User: The target is a VapC family toxin from a Sphingomonas type II toxin-antitoxin system.

Target sequence: MIIVDTSIVGPFVLPDEAATLPPEVVNRVFDSSLIVPHHWRLEVANMLRTAVRRDRITIGQRETILRRLASLEVIVDWLGQDQVWTTVLALSDRFELTPYDAAYLELAQRHDGALATLDHRLAAAAAHLSISLVVLES

Starting minibinder, 82 residues: SDDDDDEDVEEKIKKLKKKMKYIAENYKFQRKFFAEELEEEEEDEEDEEEKENTKELIEMLDEVYEELKKEYEKELEKLKKQ

Folding the sequences together gives this model.
């Protein structure tokens, strides 16, 4: 299983970001079962709303992107809700991440999964916890 | 110092060619992602606005790729002249 954050989603679906993903990441994401925390959908919605506001895409194009994302096999984890005020918050404090970002670490640990992210701070925290990273960025 | 300069240029060419291949592979994959959506919309006889939105996304992707390809080809030619 691969845990994906929103930094991976943009280059998948926004034409002006397509060049930023390593090919190995693209292949693994499409060949794998994806799992996300429940707030991931709100983060994606906010990313797309911002893209419309900045005239990078239209509202109609956003609807196409959302339909295509919905066709992916993305599992939304509901168990992580019970960990937000305990494990997630502790990881947030330890690595100076928002609880939103720290939730990806908790999810990866609980599922013994690999994390796909372009966020350097989140990747560094994952590496410190010995969480496997999908992105081959050095 | 002369060896460093020669290796620096040749290494830059290598990195640039790898980056060009990387961008081409990403473009093919992203294009397929939306092309499959367009095929489904045509098969289901969706309205013209929905199909046009998908075609516009593909066109934007094509334009971004062509600009990057031209930019990197230009940079590659510059390096080869050094």
């Amino acid at each position: 299983m691969i845990i994906v954050d929103t930094s991976i989603v943009g280059p998948f679906v926004l034409p002006d970001e397509a060049a930023t993903l390593p090919p190995e990441v693209v292949n693994r994401v499409f060949d794998s079962s994806l799992i996300v925390p429940h707030h991931w959908r709100l983060e994606v919605a906010n990313m797309l709303r911002t893209a419309v506001r900045r005239d990078r895409i239209t509202i109609g194009q956003r609807e196409t992107i959302l339909r295509r994302l919905a066709s992916l096999e993305v599992i939304v984890d509901w168990l992580g809700q019970d960990q937000v005020w305990t494990t997630v918050l502790a990881l947030s404090d330890r690595f100076e991440l928002t609880p939103y970002d720290a939730a990806y670490l908790e999810l990866a640990q609980r599922h013994d999964g690999a994390l796909a992210t372009l966020d350097h701070r989140l990747a560094a925290a994952a590496a410190h916890l010995s969480i496997s990273l999908v992105v081959l960025e050095s | 110092s002369d060896d460093d300069d020669d290796e620096d240029v040749e290494e830059k060419i290598k990195k640039l060619k790898k980056k060009m291949k990387y961008i081409a592979e990403n473009y093919k994959f992203q294009r397929k992602f939306f092309a499959e959506e367009l095929e489904e919309e045509e098969e289901d006889e969706e309205d013209e606005e929905e199909k046009e939105n998908t075609k516009e996304l593909i066109e934007m992707l094509d334009e971004v790729y062509e600009e990057l390809k031209k930019e990197y080809e230009k940079e590659l030619e510059k390096l080869k002249k050094q």

What is the site like?

Expert: The target offers a hydrophobic patch around Phe12, Val26 and Phe30, a loop from Leu14 to Pro22, and a helix bearing Gln61, Thr64, Ile65, Arg67 and Arg68. Two binder helices lie across them. All structures and outcomes here come from computation, not experiment. Each trial modifies the best design so far, called the template.

User: Is the Glu37Phe, Leu57His variant a downgrade from the starting template?

Expert: Yes, a large predicted downgrade. In the template, Glu37 forms a salt bridge with target Arg67, while Leu57 nestles among target Pro15, Gln61, Thor64 and Ile65. The variant cannot be placed reliably, perhaps because it both loses a charge pair and makes a packing residue polar.

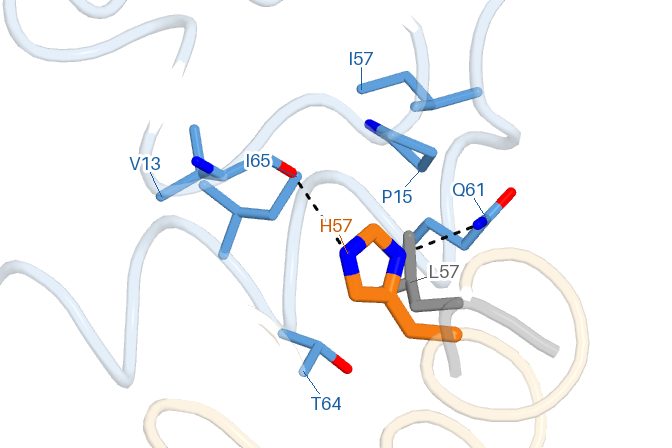
Leu57His, old side chain gray and new orange, with target residues including Pro15, Gln61 and Ile65 in blue. Here and below, any dashes link polar atoms that lie close in one sampled model; only those that persist from model to model count as bonds in the text.

User: Do Phe29Arg, Gln30Asn and Leu57Val sacrifice binding strength?

Expert: Yes, much predicted strength is sacrificed. Template Phe29 covers the target's hydrophobic patch, and Gln30 hydrogen-bonds to the backbone of target Pro11. No dependable pose emerges. Arginine plausibly suits that patch poorly, and the shorter asparagine and valine may not reach their partners.

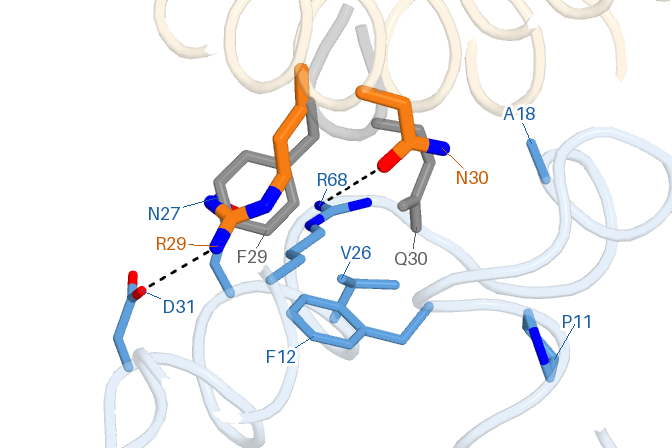
Phe29Arg and Gln30Asn, with target Pro11, Phe12 and Val26.

User: Tell me if Gln30Lys with Asn53Ala compromises binding.

Expert: It doesn't; it greatly strengthens predicted binding, and both substitutions enter the template. Lys30 keeps the hydrogen bond to target Pro11 and adds others to the backbone of target Leu14 and Glu17. Its ammonium group probably suits this cluster of carbonyl oxygens. Ala53 rests against target Gly60 and Gln61, as asparagine did, and binder Lys19, Tyr22 and Ile23 gain contact with target Thr20. The trial isolates neither substitution.

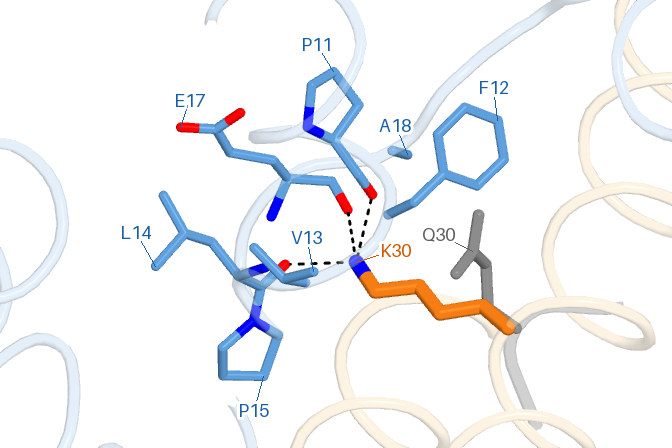
Gln30Lys, with target Pro11, Leu14 and Glu17.

User: How would you describe the impact of Phe33Ile and Glu37Gln?

Expert: Negative, most likely, by prediction. Ile33 still touches target Arg68, but loses phenylalanine's contact with target Leu72 and the backbone hydrogen bond to that arginine. Gln37 trades the salt bridge with target Arg67 for a hydrogen bond to the backbone of target Thor64, possibly a poor exchange beside positive charges.

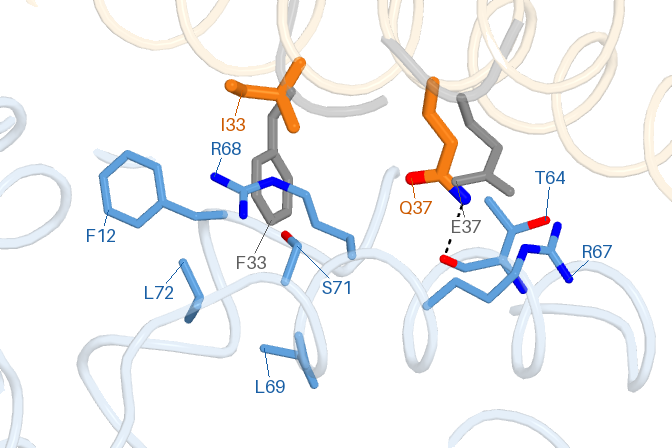
Phe33Ile and Glu37Gln, with target Arg67, Arg68 and Leu72.

User: Characterise the effect of Lys30Gln and Ala53Asp on binding.

Expert: Unfavourable: predicted binding suffers badly. Gln30 bonds to the backbone of target Pro11 but no longer to Leu14 or Glu17, and binder packing against target Thr20 falls away. Asp53 keeps alanine's neighbours, so the contacts suggest the missing lysine matters more.

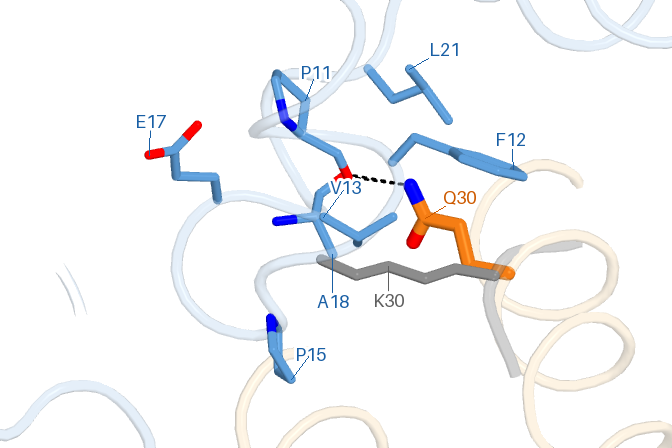
Lys30Gln, with target Pro11, Glu17, Ala18 and Leu21.

User: Evaluate Asn26Phe with Leu61Asp: better binder, worse binder, or equivalent?

Expert: A worse binder, as modelled. Phe26 reaches target Pro11 and Val26 but gives up asparagine's hydrogen bond to the backbone of target Leu21, and binder Lys30 loses its bond to target Glu17. Asp61 stays against target Pro15, putting charge beside a nonpolar ring. Either change could be responsible.

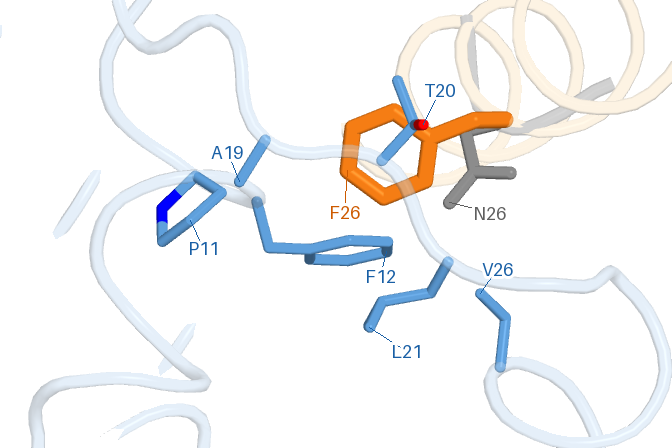
Asn26Phe, with target Phe12, Leu21 and Val26.

User: Should Ile23Leu with Glu56Gln be considered a downgrade?

Expert: No, a predicted upgrade, and the new template. Leu23 lies against target Thr20, as isoleucine did, and binder residue 56 only grazes target Gln61 in either form. The visible gain is nearby: binder Asn26 now touches target Thr20 and hydrogen-bonds to its backbone, suggesting a closer fit to the loop.

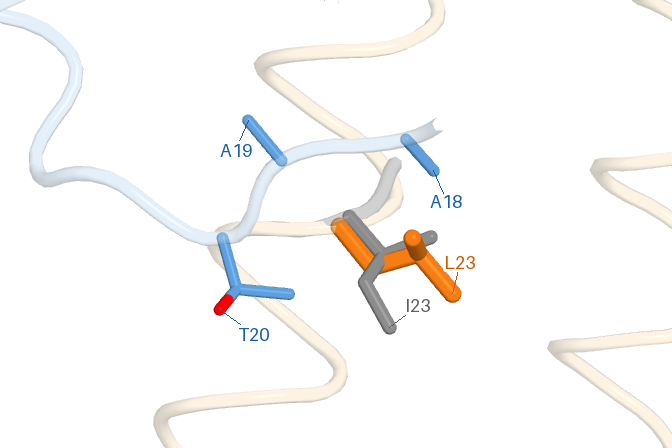
Ile23Leu, with target Ala18, Ala19 and Thr20.

User: Do Tyr22Leu, Phe33Tyr and Thr54Leu sacrifice binding strength?

Expert: Yes, predicted strength drops sharply. In the template, Tyr22 spans target Thr20 to Pro23, Phe33 meets target Arg68 and Leu72, and Thr54 hydrogen-bonds to target Thor64. Removing a ring, adding a hydroxyl or replacing a small polar residue could each hurt, but there is no trustworthy pose to show which.

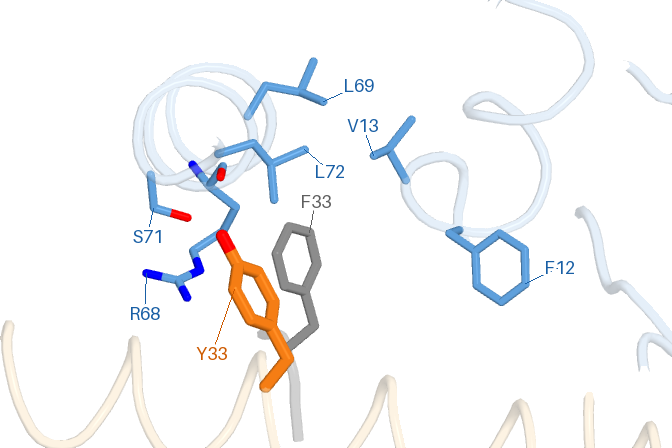
Phe33Tyr laid onto the earlier design's pose, with target Phe12, Arg68 and Leu72.

User: Tell me if Leu23Val with Lys30Arg compromises binding.

Expert: Yes, predicted binding is compromised. Arg30 keeps lysine's hydrogen bonds and adds one to the backbone of target Phe12. However, the shorter Val23 scarcely reaches target Thr20, and binder Asn26 loses its bond there. A looser fit along the loop may outweigh the added bond.

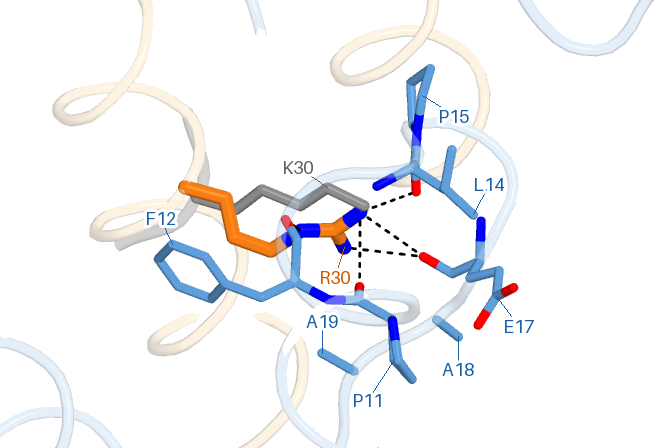
Lys30Arg, with target Pro11, Phe12, Leu14 and Glu17.

User: What is the impact of Phe29Val and Leu57Trp?

Expert: Most likely strongly negative, according to the predictions. Val29 loses target Phe12, while Trp57 leaves target Pro15 and Gln61 for Val13 and Arg68. The binder shifts and sheds contacts with target Thr20. Hydrophobicity alone seems insufficient when the sizes change this much.

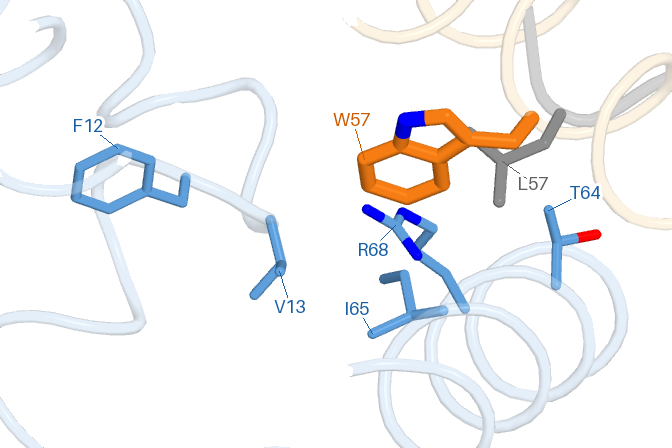
Leu57Trp, the old binder laid onto the new pose, with target Val13, Ile65 and Arg68.

User: Characterise the effect of Leu61Thr and Glu71Lys.

Expert: Neutral: predicted binding is essentially unaltered, so the template stays. Thr61 only brushes target Pro15, where leucine packed, and binder residue 71 has no lasting target contact with either charge. Both positions appear peripheral.

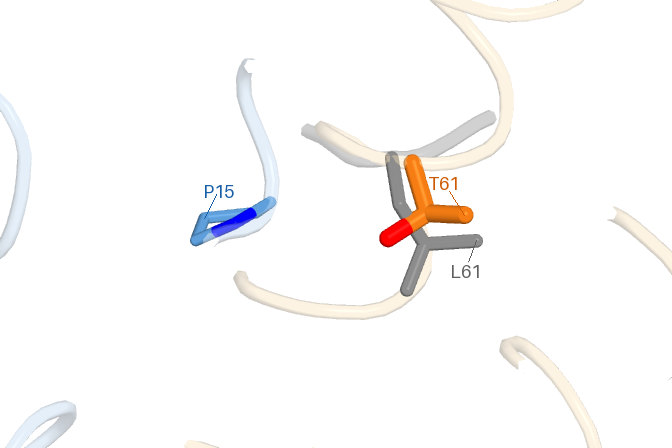
Leu61Thr, with target Pro15.

User: Evaluate Phe33Met, Leu61Thr and Val64Thr: better, worse or equivalent?

Expert: A better predicted binder, and all three are carried forward. Binder Thr64 retains valine's contact with target Asp16 and adds a hydrogen bond to the backbone of target Pro15, as a hydroxyl allows. Met33 keeps only the packing against target Arg68, Thr61 again eases off target Pro15, and binder Gln56 now bonds to target Gln61. The new hydrogen bonds may explain the gain, though no substitution is isolated.

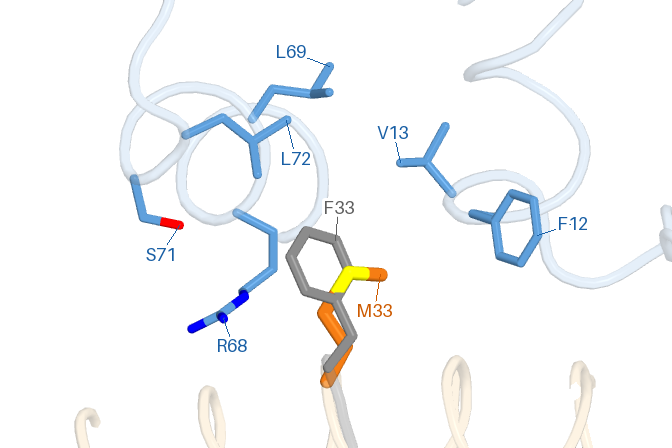
Phe33Met, with target Phe12, Arg68 and Leu72.

User: Is the Phe29Tyr, Glu37Phe, Leu57Tyr variant a downgrade?

Expert: Yes, a severe predicted downgrade, with no reliable placement. Template Glu37 pairs with target Arg67 and Arg68, which phenylalanine cannot do by charge. The tyrosines may also crowd the surfaces where Phe29 meets target Phe12 and Leu57 meets target Ile65.

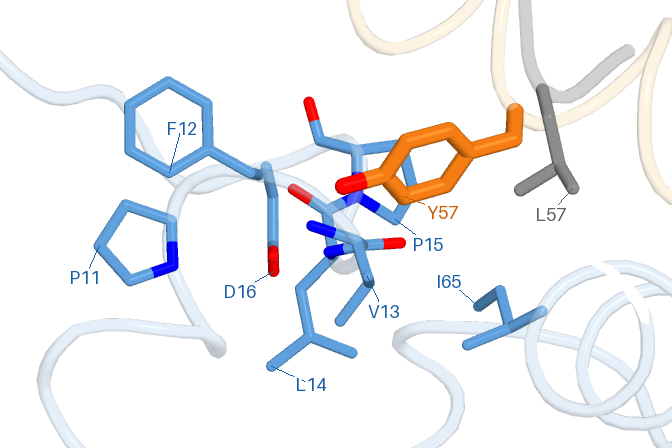
Leu57Tyr laid onto the earlier design's pose, with target Val13, Pro15 and Ile65.

User: Do Tyr22Asp and Phe29Leu sacrifice binding strength?

Expert: Yes, predicted strength is sacrificed. Asp22 keeps target Thr20 and Leu21 but loses Pro22 and Pro23. Leu29 keeps target Val26 but loses Phe12 and Phe30. The aromatic rings apparently cover surface that these smaller side chains cannot.

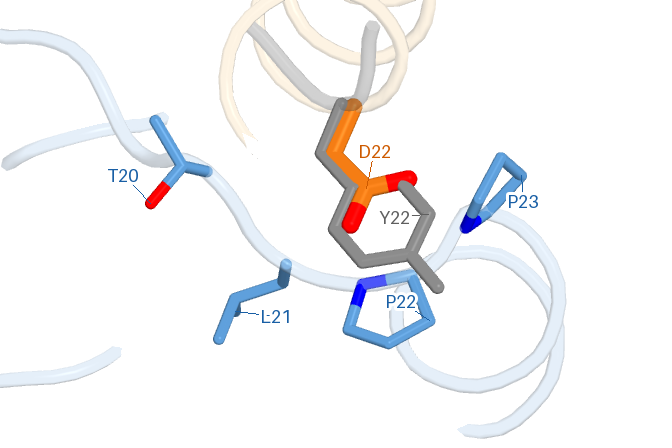
Tyr22Asp, with target Thr20 through Pro23.

User: Tell me if Tyr22Asn with Ala53Leu compromises binding.

Expert: Yes, modelled binding is heavily compromised. The binder adopts a different pose: Asn22 touches target Ala19 instead of Thr20 to Pro23, and Leu53 meets target Arg67 instead of Gly60 and Gln61. Leucine may be too bulky for alanine's spot, compounding the loss of the ring.

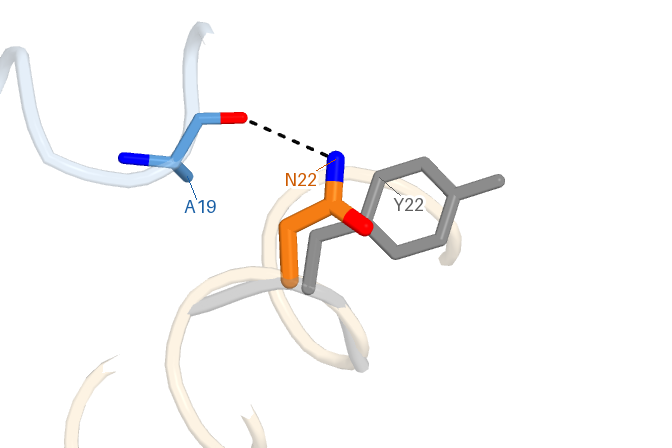
Tyr22Asn, the old binder laid onto the new pose, with target Ala19.

User: How would you describe the impact of Tyr22Trp and Thr54Asn?

Expert: Negative, most likely, as computed. Trp22 covers the same target residues as tyrosine. Asn54 still touches target Thor64 but loses the hydrogen bond, and binder Ala53 and Glu40 lose target Gly60 and Arg68, respectively. That hints at position 54, without clearing the larger ring.

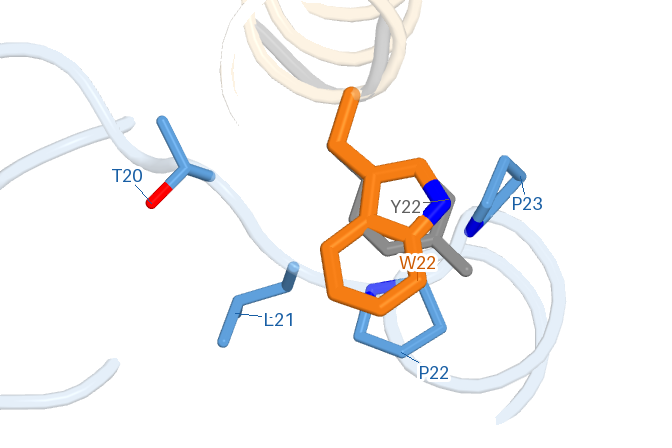
Tyr22Trp, with target Thr20 through Pro23.

User: Characterise the effect of Tyr22Phe and Leu68Ile.

Expert: Neutral: expected binding is about the same, and neither is kept. Phe22 preserves the contacts with target Thr20 to Pro23, suggesting that the ring matters more than the hydroxyl. Binder residue 68 merely skims target Ala18 either way.

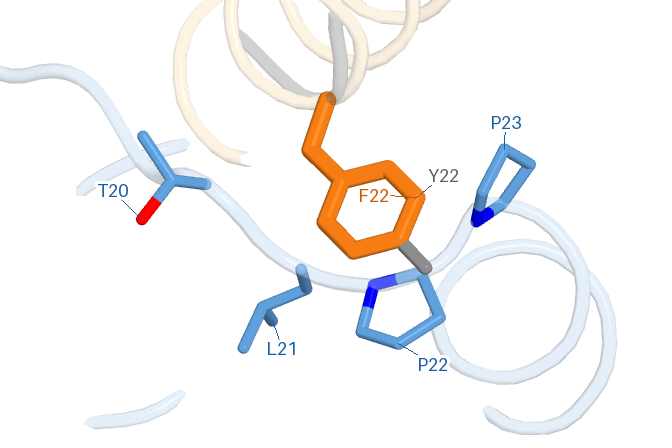
Tyr22Phe, with target Thr20 through Pro23.

User: Evaluate Glu37Lys with Leu68Ala: better, worse or equivalent?

Expert: A far worse predicted binder, without a credible pose. Template Leu68 hardly reaches target Ala18, whereas Glu37 bridges target Arg67 and Arg68. Charge repulsion is the likelier cause, although alanine could also weaken the binder's own packing.

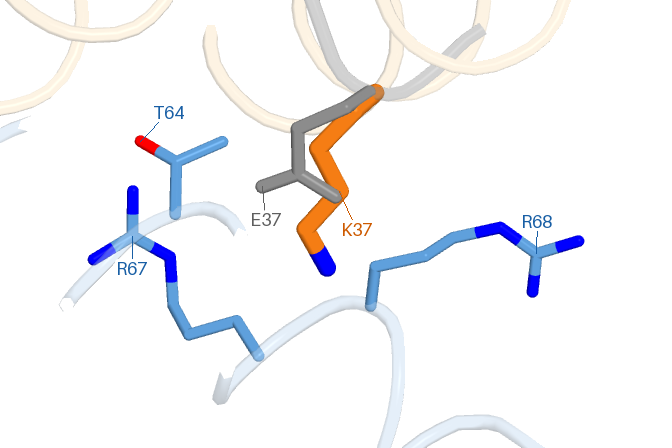
Glu37Lys, with target Thr64, Arg67 and Arg68.

User: Should Glu41Gln with Ala53Asp be considered a downgrade?

Expert: No, the prediction is essentially a lateral move, and the template stays. Gln41 gives up a salt bridge with target Arg67 that seems dispensable. Asp53 keeps alanine's contacts with target Gly60 and Gln61. Its tolerance here supports the inference that Lys30Gln drove the earlier loss when paired with Ala53Asp.

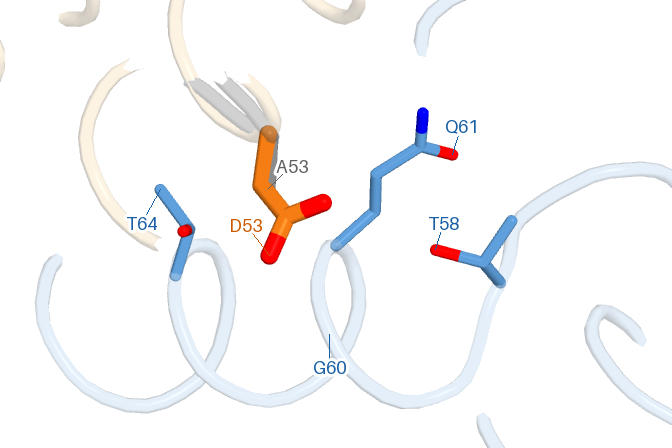
Ala53Asp, with target Gly60, Gln61 and Thr64.

User: Which design comes out best?

Expert: The one carrying Ile23Leu, Gln30Lys, Phe33Met, Asn53Ala, Glu56Gln, Leu61Thr and Val64Thr. It is predicted to bind far better than the start, with a confidently modelled interface.

Final sequence: SDDDDDEDVEEKIKKLKKKMKYLAENYKFKRKMFAEELEEEEEDEEDEEEKEATKQLIEMTDETYEELKKEYEKELEKLKKQ

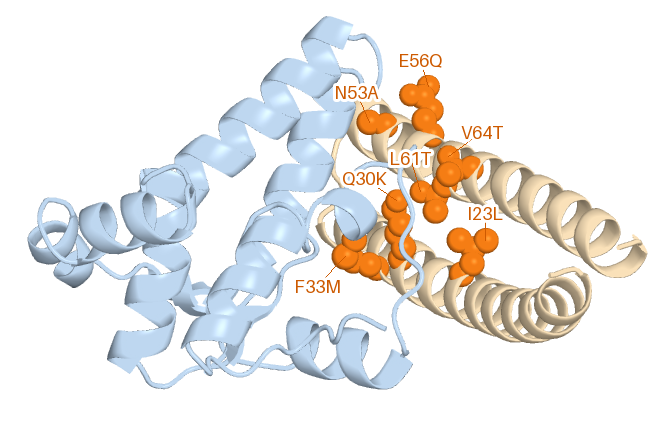
The final complex, target pale blue and binder pale orange, with side chains that differ from the start as orange spheres.

User: What does this target want from a binder?

Expert: The predictions favour hydrogen-bond donors facing the backbone in and beside the target's loop: binder Lys30, Asn26 and Thr64, with Leu23 alongside. They favour a tyrosine or phenylalanine ring at binder position 22, Phe29 on the hydrophobic patch, and Leu57 between target Pro15 and Ile65. Target Arg67 and Arg68 call for acidic partners, especially binder Glu37, with Met33 packing nearby. Compact residues at binder positions 53 and 54, such as alanine and threonine, suit the same target helix.

Because the substitutions come in groups, individual preferences remain inferences. Still, the predictions argue against removing or reversing the charge at binder position 37, dropping the rings at 22 or 29, replacing Lys30 or Leu57, and putting bulky side chains at 53 or 54.